Mutating a nanobody against a Rathayibacter ribonuclease domain-containing protein

Target sequence: MPERPTTLLERLDTTGEKFPNIRGGQTYDNRPEEGYMFLPTARSDGSPISYKEYDLYPKVPGQKRGLERLVTGDDGSAYYTSDHYHNFIQIRGEQ

Starting nanobody sequence: QVQLQESGGGSVQAGGSLTLSCAASGYLYRVELFGWFRQAPGKENEGVAAIDVYDGETTYADSVKGRFTISRDNAKDTVYLRMNSLKPEDTAIYYCASARDGYDIFSGYNYWGQGTQVTVSS

Folding the sequences together gives this model.
């Protein structure tokens, strides 16, 4: 796993801000869909988890937007995908 | 579950214009590109134009640059291909498609319409 997703996560934890001039901070729709990894829907206490997503890099003009994302849960969890949500590596779980 | 439906095809004289429409419906959340493709008789399918859902950036095949314009109406989930200065070699079945994944502008299209015929007479 590259270092950049962890760098972004630390920035969000300490400042509340994403990387400047890069898309991010919008709701991630975590729903069951064939071929996509389904993330947890609820905390250990049963309350629901809401997710946000962040691009890791700016879009380069004339090129397709990259596939890498950081996805953060409001339970403190964080996930990295390099393949546009098909698979995730867990960075950390519920806090 | 993306559904795409093309319309606006037909016959036109060389030098004429047509506008194709593509109505998109279903779960569009993960769609990153819409594109127009065409397949002429006896030829392989080729990408014609693509539009980025996020920033509206457009890309064109060299053979149609300056003549064709792709656009999108975000409010209606409709993609258009305005074709001007049509030539007999533009005769083809035109397909609307959407992409979620892929590394190139004209790859990774996983939902396709049924196609609409465009015929350009001399």
């Amino acid at each position: 796993m590259p270092e950049r997703p962890t760098t972004l996560l630390e920035r969000l934890d300490t400042t509340g801000e994403k990387f400047p001039n890069i898309r991010g901070g919008q709701t991630y729709d975590n729903r069951p869909e064939e071929g996509y990894m389904f993330l947890p829907t609820a905390r250990s206490d049963g309350s629901p988890i809401s997710y946000k997503e962040y691009d890791l890099y700016p879009k380069v003009p004339g090129q397709k937007r990259g596939l890498e994302r950081l996805v953060t849960g409001d339970d403190g969890s964080a996930y990295y995908t390099s393949d546009h949500y098909h698979n995730f590596i867990q960075i950390r779980g519920e806090q | 579950q993306v559904q795409l439906q093309e319309s606006g095809g037909g016959s036109v004289q060389a030098g004429g214009s047509l506008t194709l429409s593509c109505a998109a419906s279903g779960y569009l959340y993960r769609v990153e590109l819409f594109g127009w493709f065409r397949q002429a008789p006896g030829k392989e399918n080729e990408g014609v134009a693509a539009i980025d859902v996020y920033d509206g950036e457009t890309t064109y095949a060299d053979s149609v640059k300056g003549r064709f314009t792709i656009s999108r109406d975000n409010a209606k989930d409709t993609v258009y291909l305005r074709m001007n200065s049509l030539k007999p070699e533009d005769t083809a079945i035109y397909y609307c498609a959407s992409a979620r994944d892929g590394y190139d502008i004209f790859s990774g299209y996983n939902y396709w319409g049924q196609g609409t015929q465009v015929t350009v007479s001399s």

The site consists mostly of target loops, with E53 and R69 contributed by strands. The nanobody's CDR1 reaches target Y28, D29, E33 and Y36, CDR2 meets K59, and CDR3 lies against K64, L67, H84 and H86. Residues are numbered sequentially along each chain, not by an antibody scheme.

All structures and outcomes here are computed, and none has been confirmed by experiment. Each mutant is made from, and compared with, the best design so far, called the reference. Mutations are always in the binder.

In CDR3, Y103 rests against target L67. What does Y103->R do? The modelled interface improves, and this mutant becomes the reference. Arginine keeps the L67 contact, and binder R30 gains a hydrogen bond to target Y28. The ring seems dispensable, though the local contacts do not explain the gain.

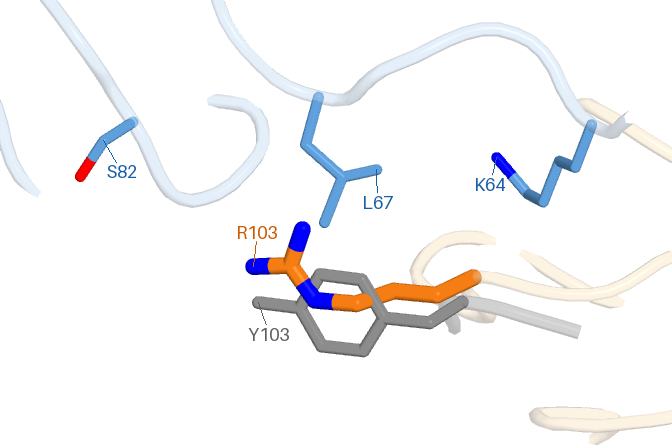
Y103->R near target K64, L67 and S82, with the old side chain gray, the new one orange and target residues blue. Dashes in these pictures mark polar contacts in a single prediction; some don't hold up in repeat predictions, and the text doesn't count them.

I105, also in CDR3, lies along target G62, Q63 and K64. How does I105->E fare? It is predicted to be severely damaging. No reliable bound arrangement emerges. Despite the nearby lysine, this stretch may need a bulky, uncharged partner to cover it.

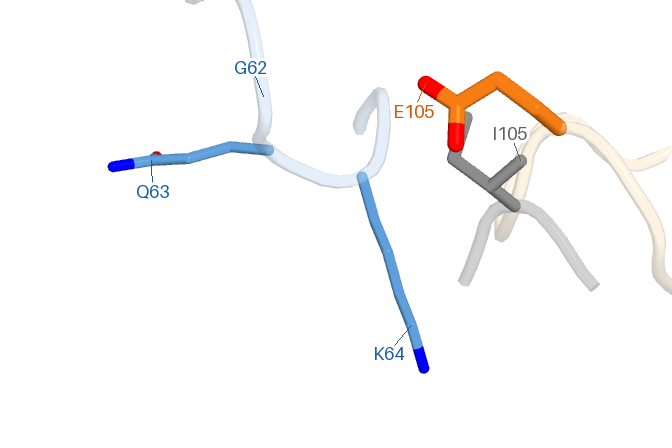
I105->E beside target G62, Q63 and K64.

What if the same isoleucine, against the same loop, undergoes I105->Y? The mutant is predicted to bind better and is carried forward. Tyrosine still covers target Q63 and K64 and adds a hydrogen bond to K59, probably benefiting from a broad ring with a polar tip.

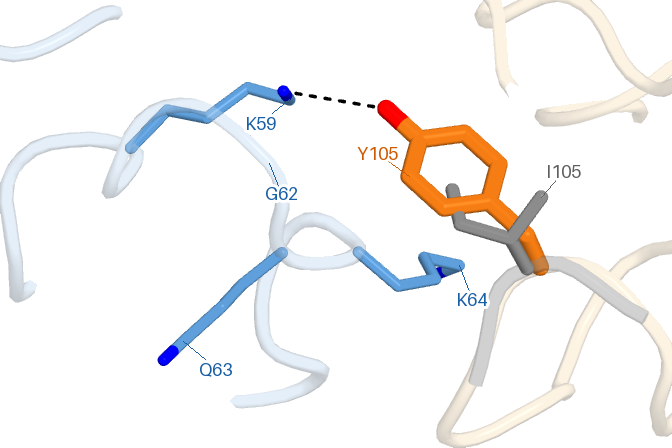
I105->Y with target K59, G62, Q63 and K64.

R30 in CDR1 forms a salt bridge with target E33 and leans on Y36 and Y85. What follows from R30->M? The change is predicted to be tolerated, scoring about level, so the reference stays. Methionine loses the bridge but touches target Y36, H84 and Y85, while binder Y29 and R100 gain hydrogen bonds. These contacts may offset the lost charge pair.

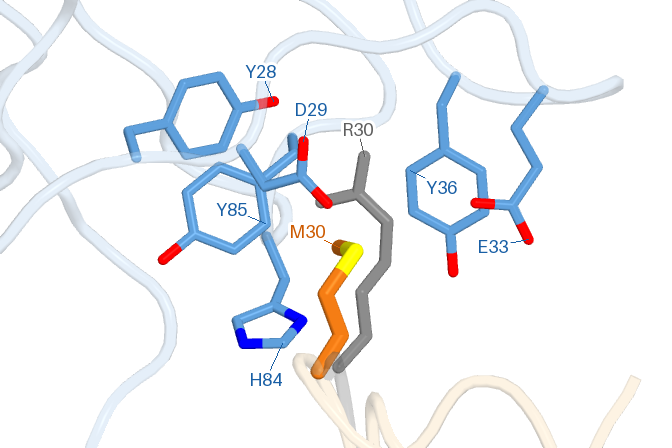
R30->M among target E33, Y36, H84 and Y85.

In CDR3, R100 pairs with target E33 and hydrogen-bonds through its backbone to H84, while R103 touches L67. What is the effect of R100->F/R103->Y? The modelled interface deteriorates sharply, and the binder cannot be placed with confidence. The pair undoes an earlier gain and puts a rigid ring beside an acidic target residue, but the two effects cannot be separated.

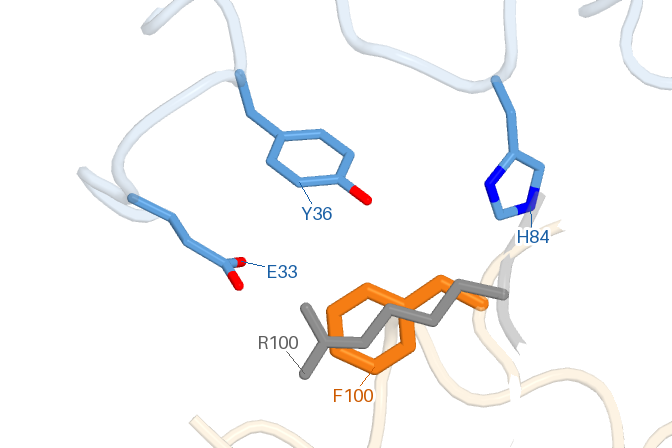
R100->F near target E33, Y36 and H84.

D101 in CDR3 hydrogen-bonds to target H84 and H86. How does D101->E, one methylene longer, compare? It scores far below the reference. Glutamate keeps the H86 bond but merely touches H84, and it contacts target L67, which binder R103 loses. The histidines appear to suit the short reach of aspartate.

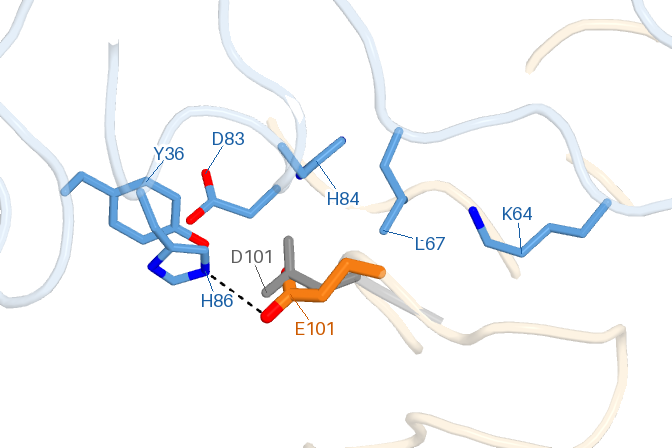
D101->E with target L67, H84 and H86.

Y29 in CDR1 touches target D29 and hydrogen-bonds to its backbone. What comes of Y29->W? The modelled interface is essentially unchanged, and tyrosine stays. Tryptophan keeps the contact without the hydrogen bond, suggesting that an aromatic surface matters more here than that bond.

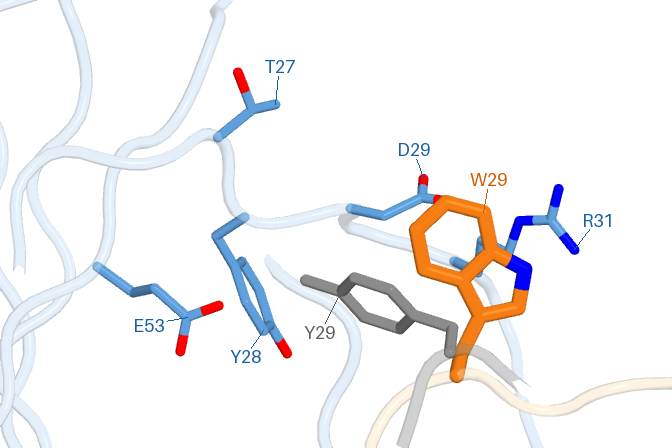
Y29->W near target T27, Y28, D29 and E53.

Binder R30 still bridges to target E33 beside Y36 and Y85. What about R30->Y? This is predicted to be advantageous and enters the reference. Tyrosine nestles among target E33, Y36, H84 and Y85 and hydrogen-bonds to Y28, while binder Y29 bonds to the backbone of target T27. This ring-lined patch seems to favor a polar aromatic over either flexible side chain.

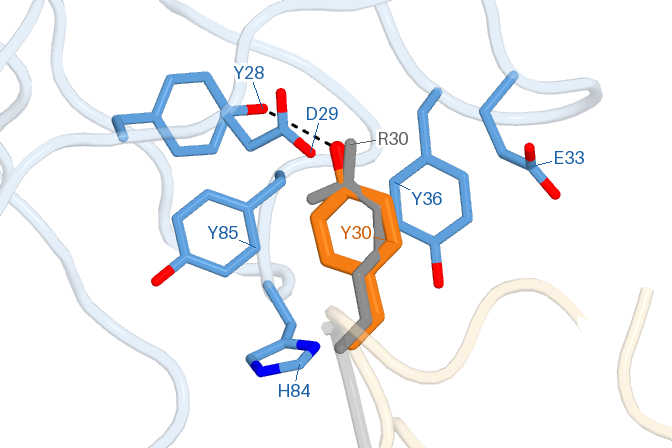
R30->Y among target Y28, E33, Y36, H84 and Y85.

Binder R100 now holds the target only by its backbone hydrogen bond to H84. What happens with R100->T? The modelled interface improves, and threonine is kept. The backbone bond persists, and binder D101 settles against target H86. With the long side chain no longer engaged, a compact one may let the loop seat better.

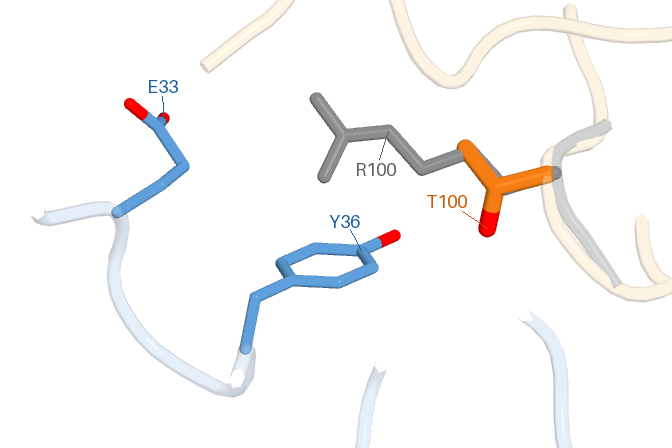
R100->T near target E33 and Y36.

G102 in CDR3 makes a backbone hydrogen bond to target K64. How does G102->I turn out? The mutant is predicted to bind much worse. Isoleucine touches K64, but the backbone bond disappears, as do the contacts of binder E57 with target P61 and binder D101 with target H86. A branched side chain probably prevents the close approach that glycine allows.

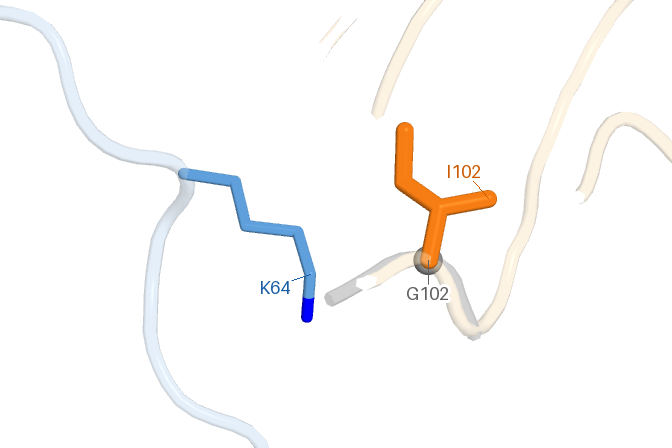
G102->I beside target K64.

Binder Y105 hydrogen-bonds to target K59 and covers Q63 and K64. What does the reversion Y105->I do in this setting? It scores below the reference. Isoleucine touches G62 and Q63 but gives up both lysines, supporting the idea that tyrosine's reach and hydroxyl are useful.

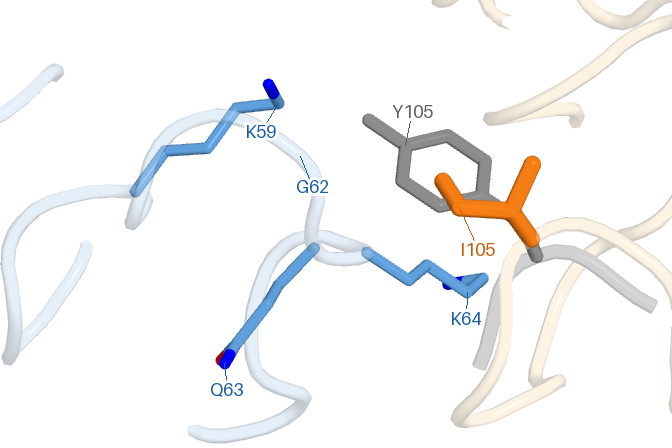
Y105->I with target K59, G62, Q63 and K64.

Y27 in CDR1 hydrogen-bonds to target D29 and lies against R31 and E33. E57 in CDR2 forms a salt bridge with target K59, touches P61 and bonds to the G62 backbone. How does Y27->H/E57->Y fare? The modelled interface deteriorates. Histidine hydrogen-bonds to D29, R31 and E33, whereas the new tyrosine only rests on G62. The lost salt bridge is a plausible cause, although this pair alone cannot establish it.

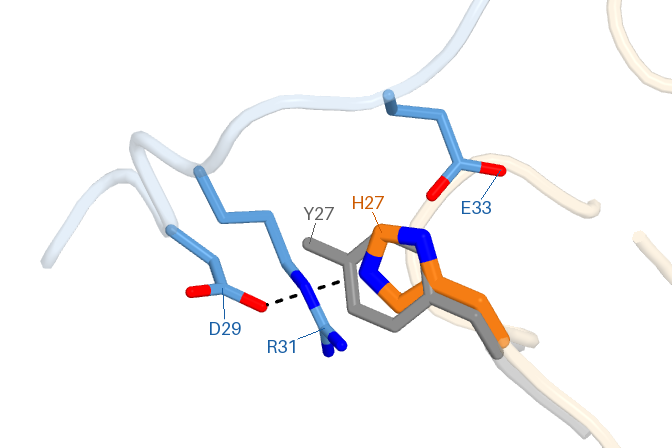
Y27->H near target D29, R31 and E33.

D52 in CDR2 only grazes target K59 and R65 in the reference. What results from D52->N? It is predicted to be highly damaging, with no dependable binding arrangement. Asparagine has nearly the same shape but no charge, so attraction to this basic patch probably matters more than the faint contacts suggest.

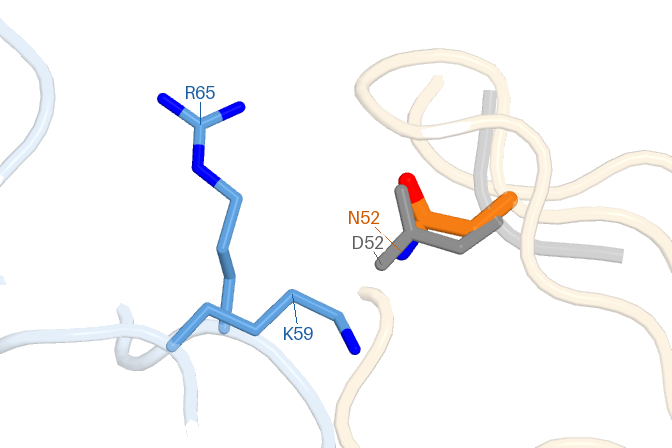
D52->N near target K59 and R65.

L33 in CDR1 touches target K64, while V53 in CDR2 has no consistent target contact. What does L33->D/V53->T bring? The mutant scores above the reference and replaces it. Aspartate forms a salt bridge with K64 as binder E32 loses its own, and binder R103 gains a backbone hydrogen bond to that lysine. T53 still makes no lasting contact. The new charge pair is an appealing explanation, but neither mutation is tested alone.

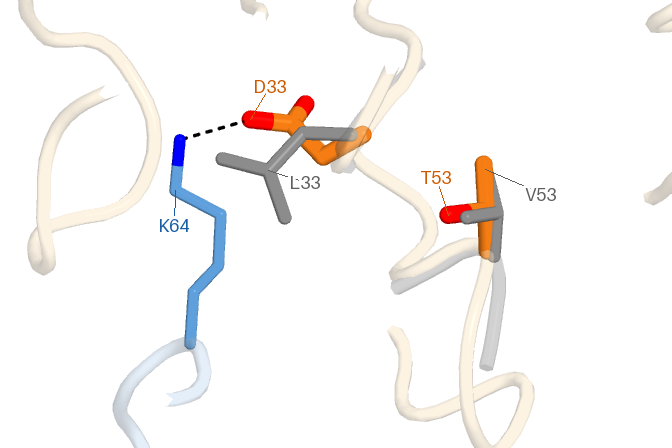
L33->D/V53->T with target K64.

Binder Y30 hydrogen-bonds to target Y28 amid E33, Y36 and Y85, and binder D101 bonds to H84, H86 and the K64 backbone. What is predicted for Y30->L/D101->Y? The modelled interface deteriorates greatly. Leucine retains only Y36 and Y85, and Y101 lies against L67 and H86. Both positions lose their hydrogen bonds, so either could be responsible.

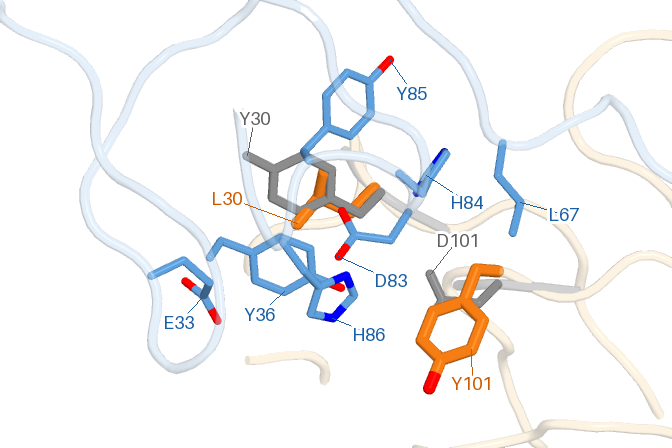
Y30->L/D101->Y with target Y36, L67, H84, Y85 and H86.

D55 in CDR2 forms a salt bridge with target K59, and binder Y105 hydrogen-bonds to the same lysine while covering G62 to K64. How does D55->E/Y105->W compare? It is predicted to bind far worse. E55 has no stable contact, and tryptophan touches K64 and bonds to the G62 backbone instead of K59. Binder D52 also loses its bridge to K59. The network around that lysine seems to unravel, though the blame cannot be divided.

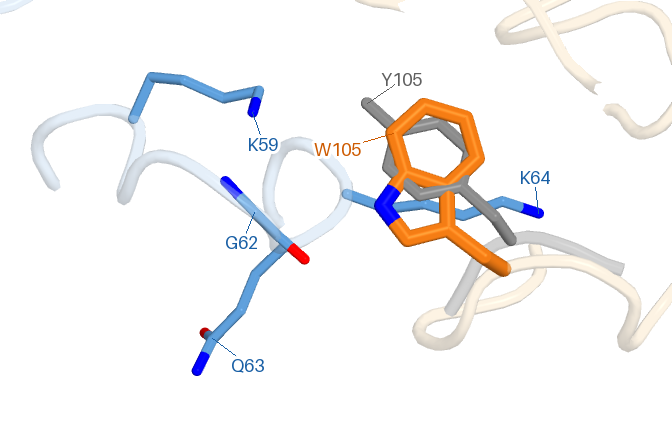
Y105->W with target K59, G62, Q63 and K64.

Binder E57 engages target K59, P61 and the G62 backbone. What does E57->Y do by itself? The mutant scores below the reference. Only contact with G62 remains, and binder R103 loses its backbone bond to target K64. An acid seems better suited beside K59, and this mutation could account for the earlier decline with Y27->H/E57->Y.

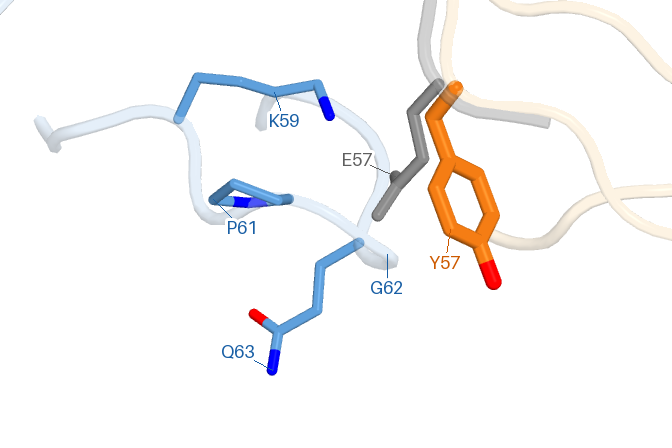
E57->Y near target K59, P61, G62 and Q63.

Binder Y105 spans target K59 and G62 to K64. What happens with Y105->S, which offers a hydroxyl without a ring? The modelled interface deteriorates severely. Serine hardly reaches K64, and binder D52 switches its salt bridge from target K59 to K64. The ring is probably needed both to cover the loop and to carry the hydroxyl to K59.

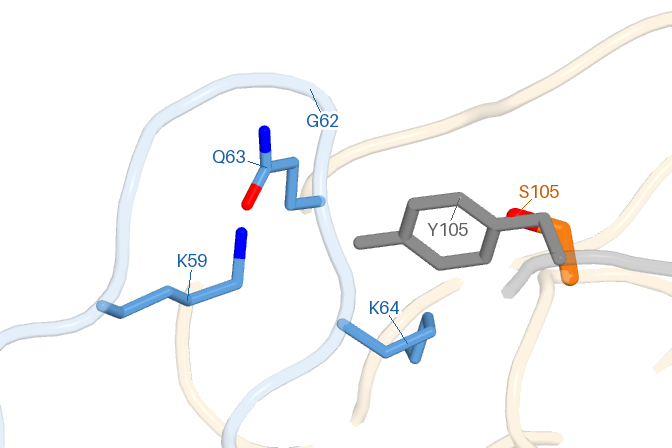
Y105->S with target K59, G62, Q63 and K64.

Binder Y29 lies against target Y28 and D29 and hydrogen-bonds to E53 and the T27 backbone. What is the outcome of Y29->R? It is predicted to be damaging. Arginine forms a salt bridge with E53 but gives up the other contacts, and binder Y27 loosens its hold on target D29. A charge pair apparently cannot replace the aromatic surface that tyrosine or tryptophan supplies.

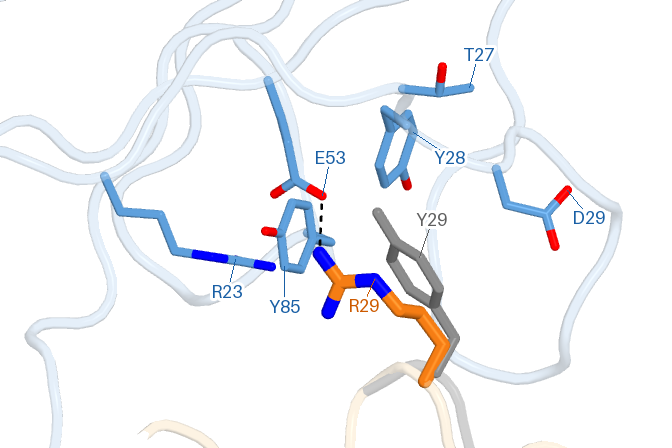
Y29->R near target T27, Y28, D29 and E53.

The best design overall carries R30->Y/L33->D/V53->T/R100->T/Y103->R/I105->Y. It scores far above the starting nanobody, and its interface is predicted with confidence.

Final nanobody sequence: QVQLQESGGGSVQAGGSLTLSCAASGYLYYVEDFGWFRQAPGKENEGVAAIDTYDGETTYADSVKGRFTISRDNAKDTVYLRMNSLKPEDTAIYYCASATDGRDYFSGYNYWGQGTQVTVSS

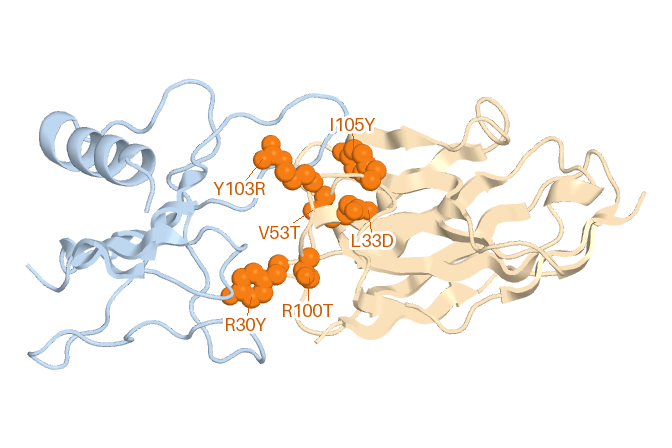
The final complex, with the target pale blue, the binder pale orange and side chains that differ from the start as orange spheres.

Against this target, the predictions favor acids around its lysines: binder D52, D55 and E57 facing K59, and, less certainly, D33 facing K64. Tyrosine is preferred at binder position 105, where it reaches K59 and covers the adjoining loop. In CDR1, they favor an aromatic at 29 against target Y28 and D29, and tyrosine at 30 among target Y28, Y36 and Y85. In CDR3, they favor compact threonine at 100, aspartate at 101 for target H84 and H86, glycine at 102 and arginine over tyrosine at 103.

The predictions argue against neutralizing binder D52, trading E57 for a ring, lengthening D101, adding bulk at 102, placing a small or acidic residue at 105, or giving up the ring at 29 for a salt bridge.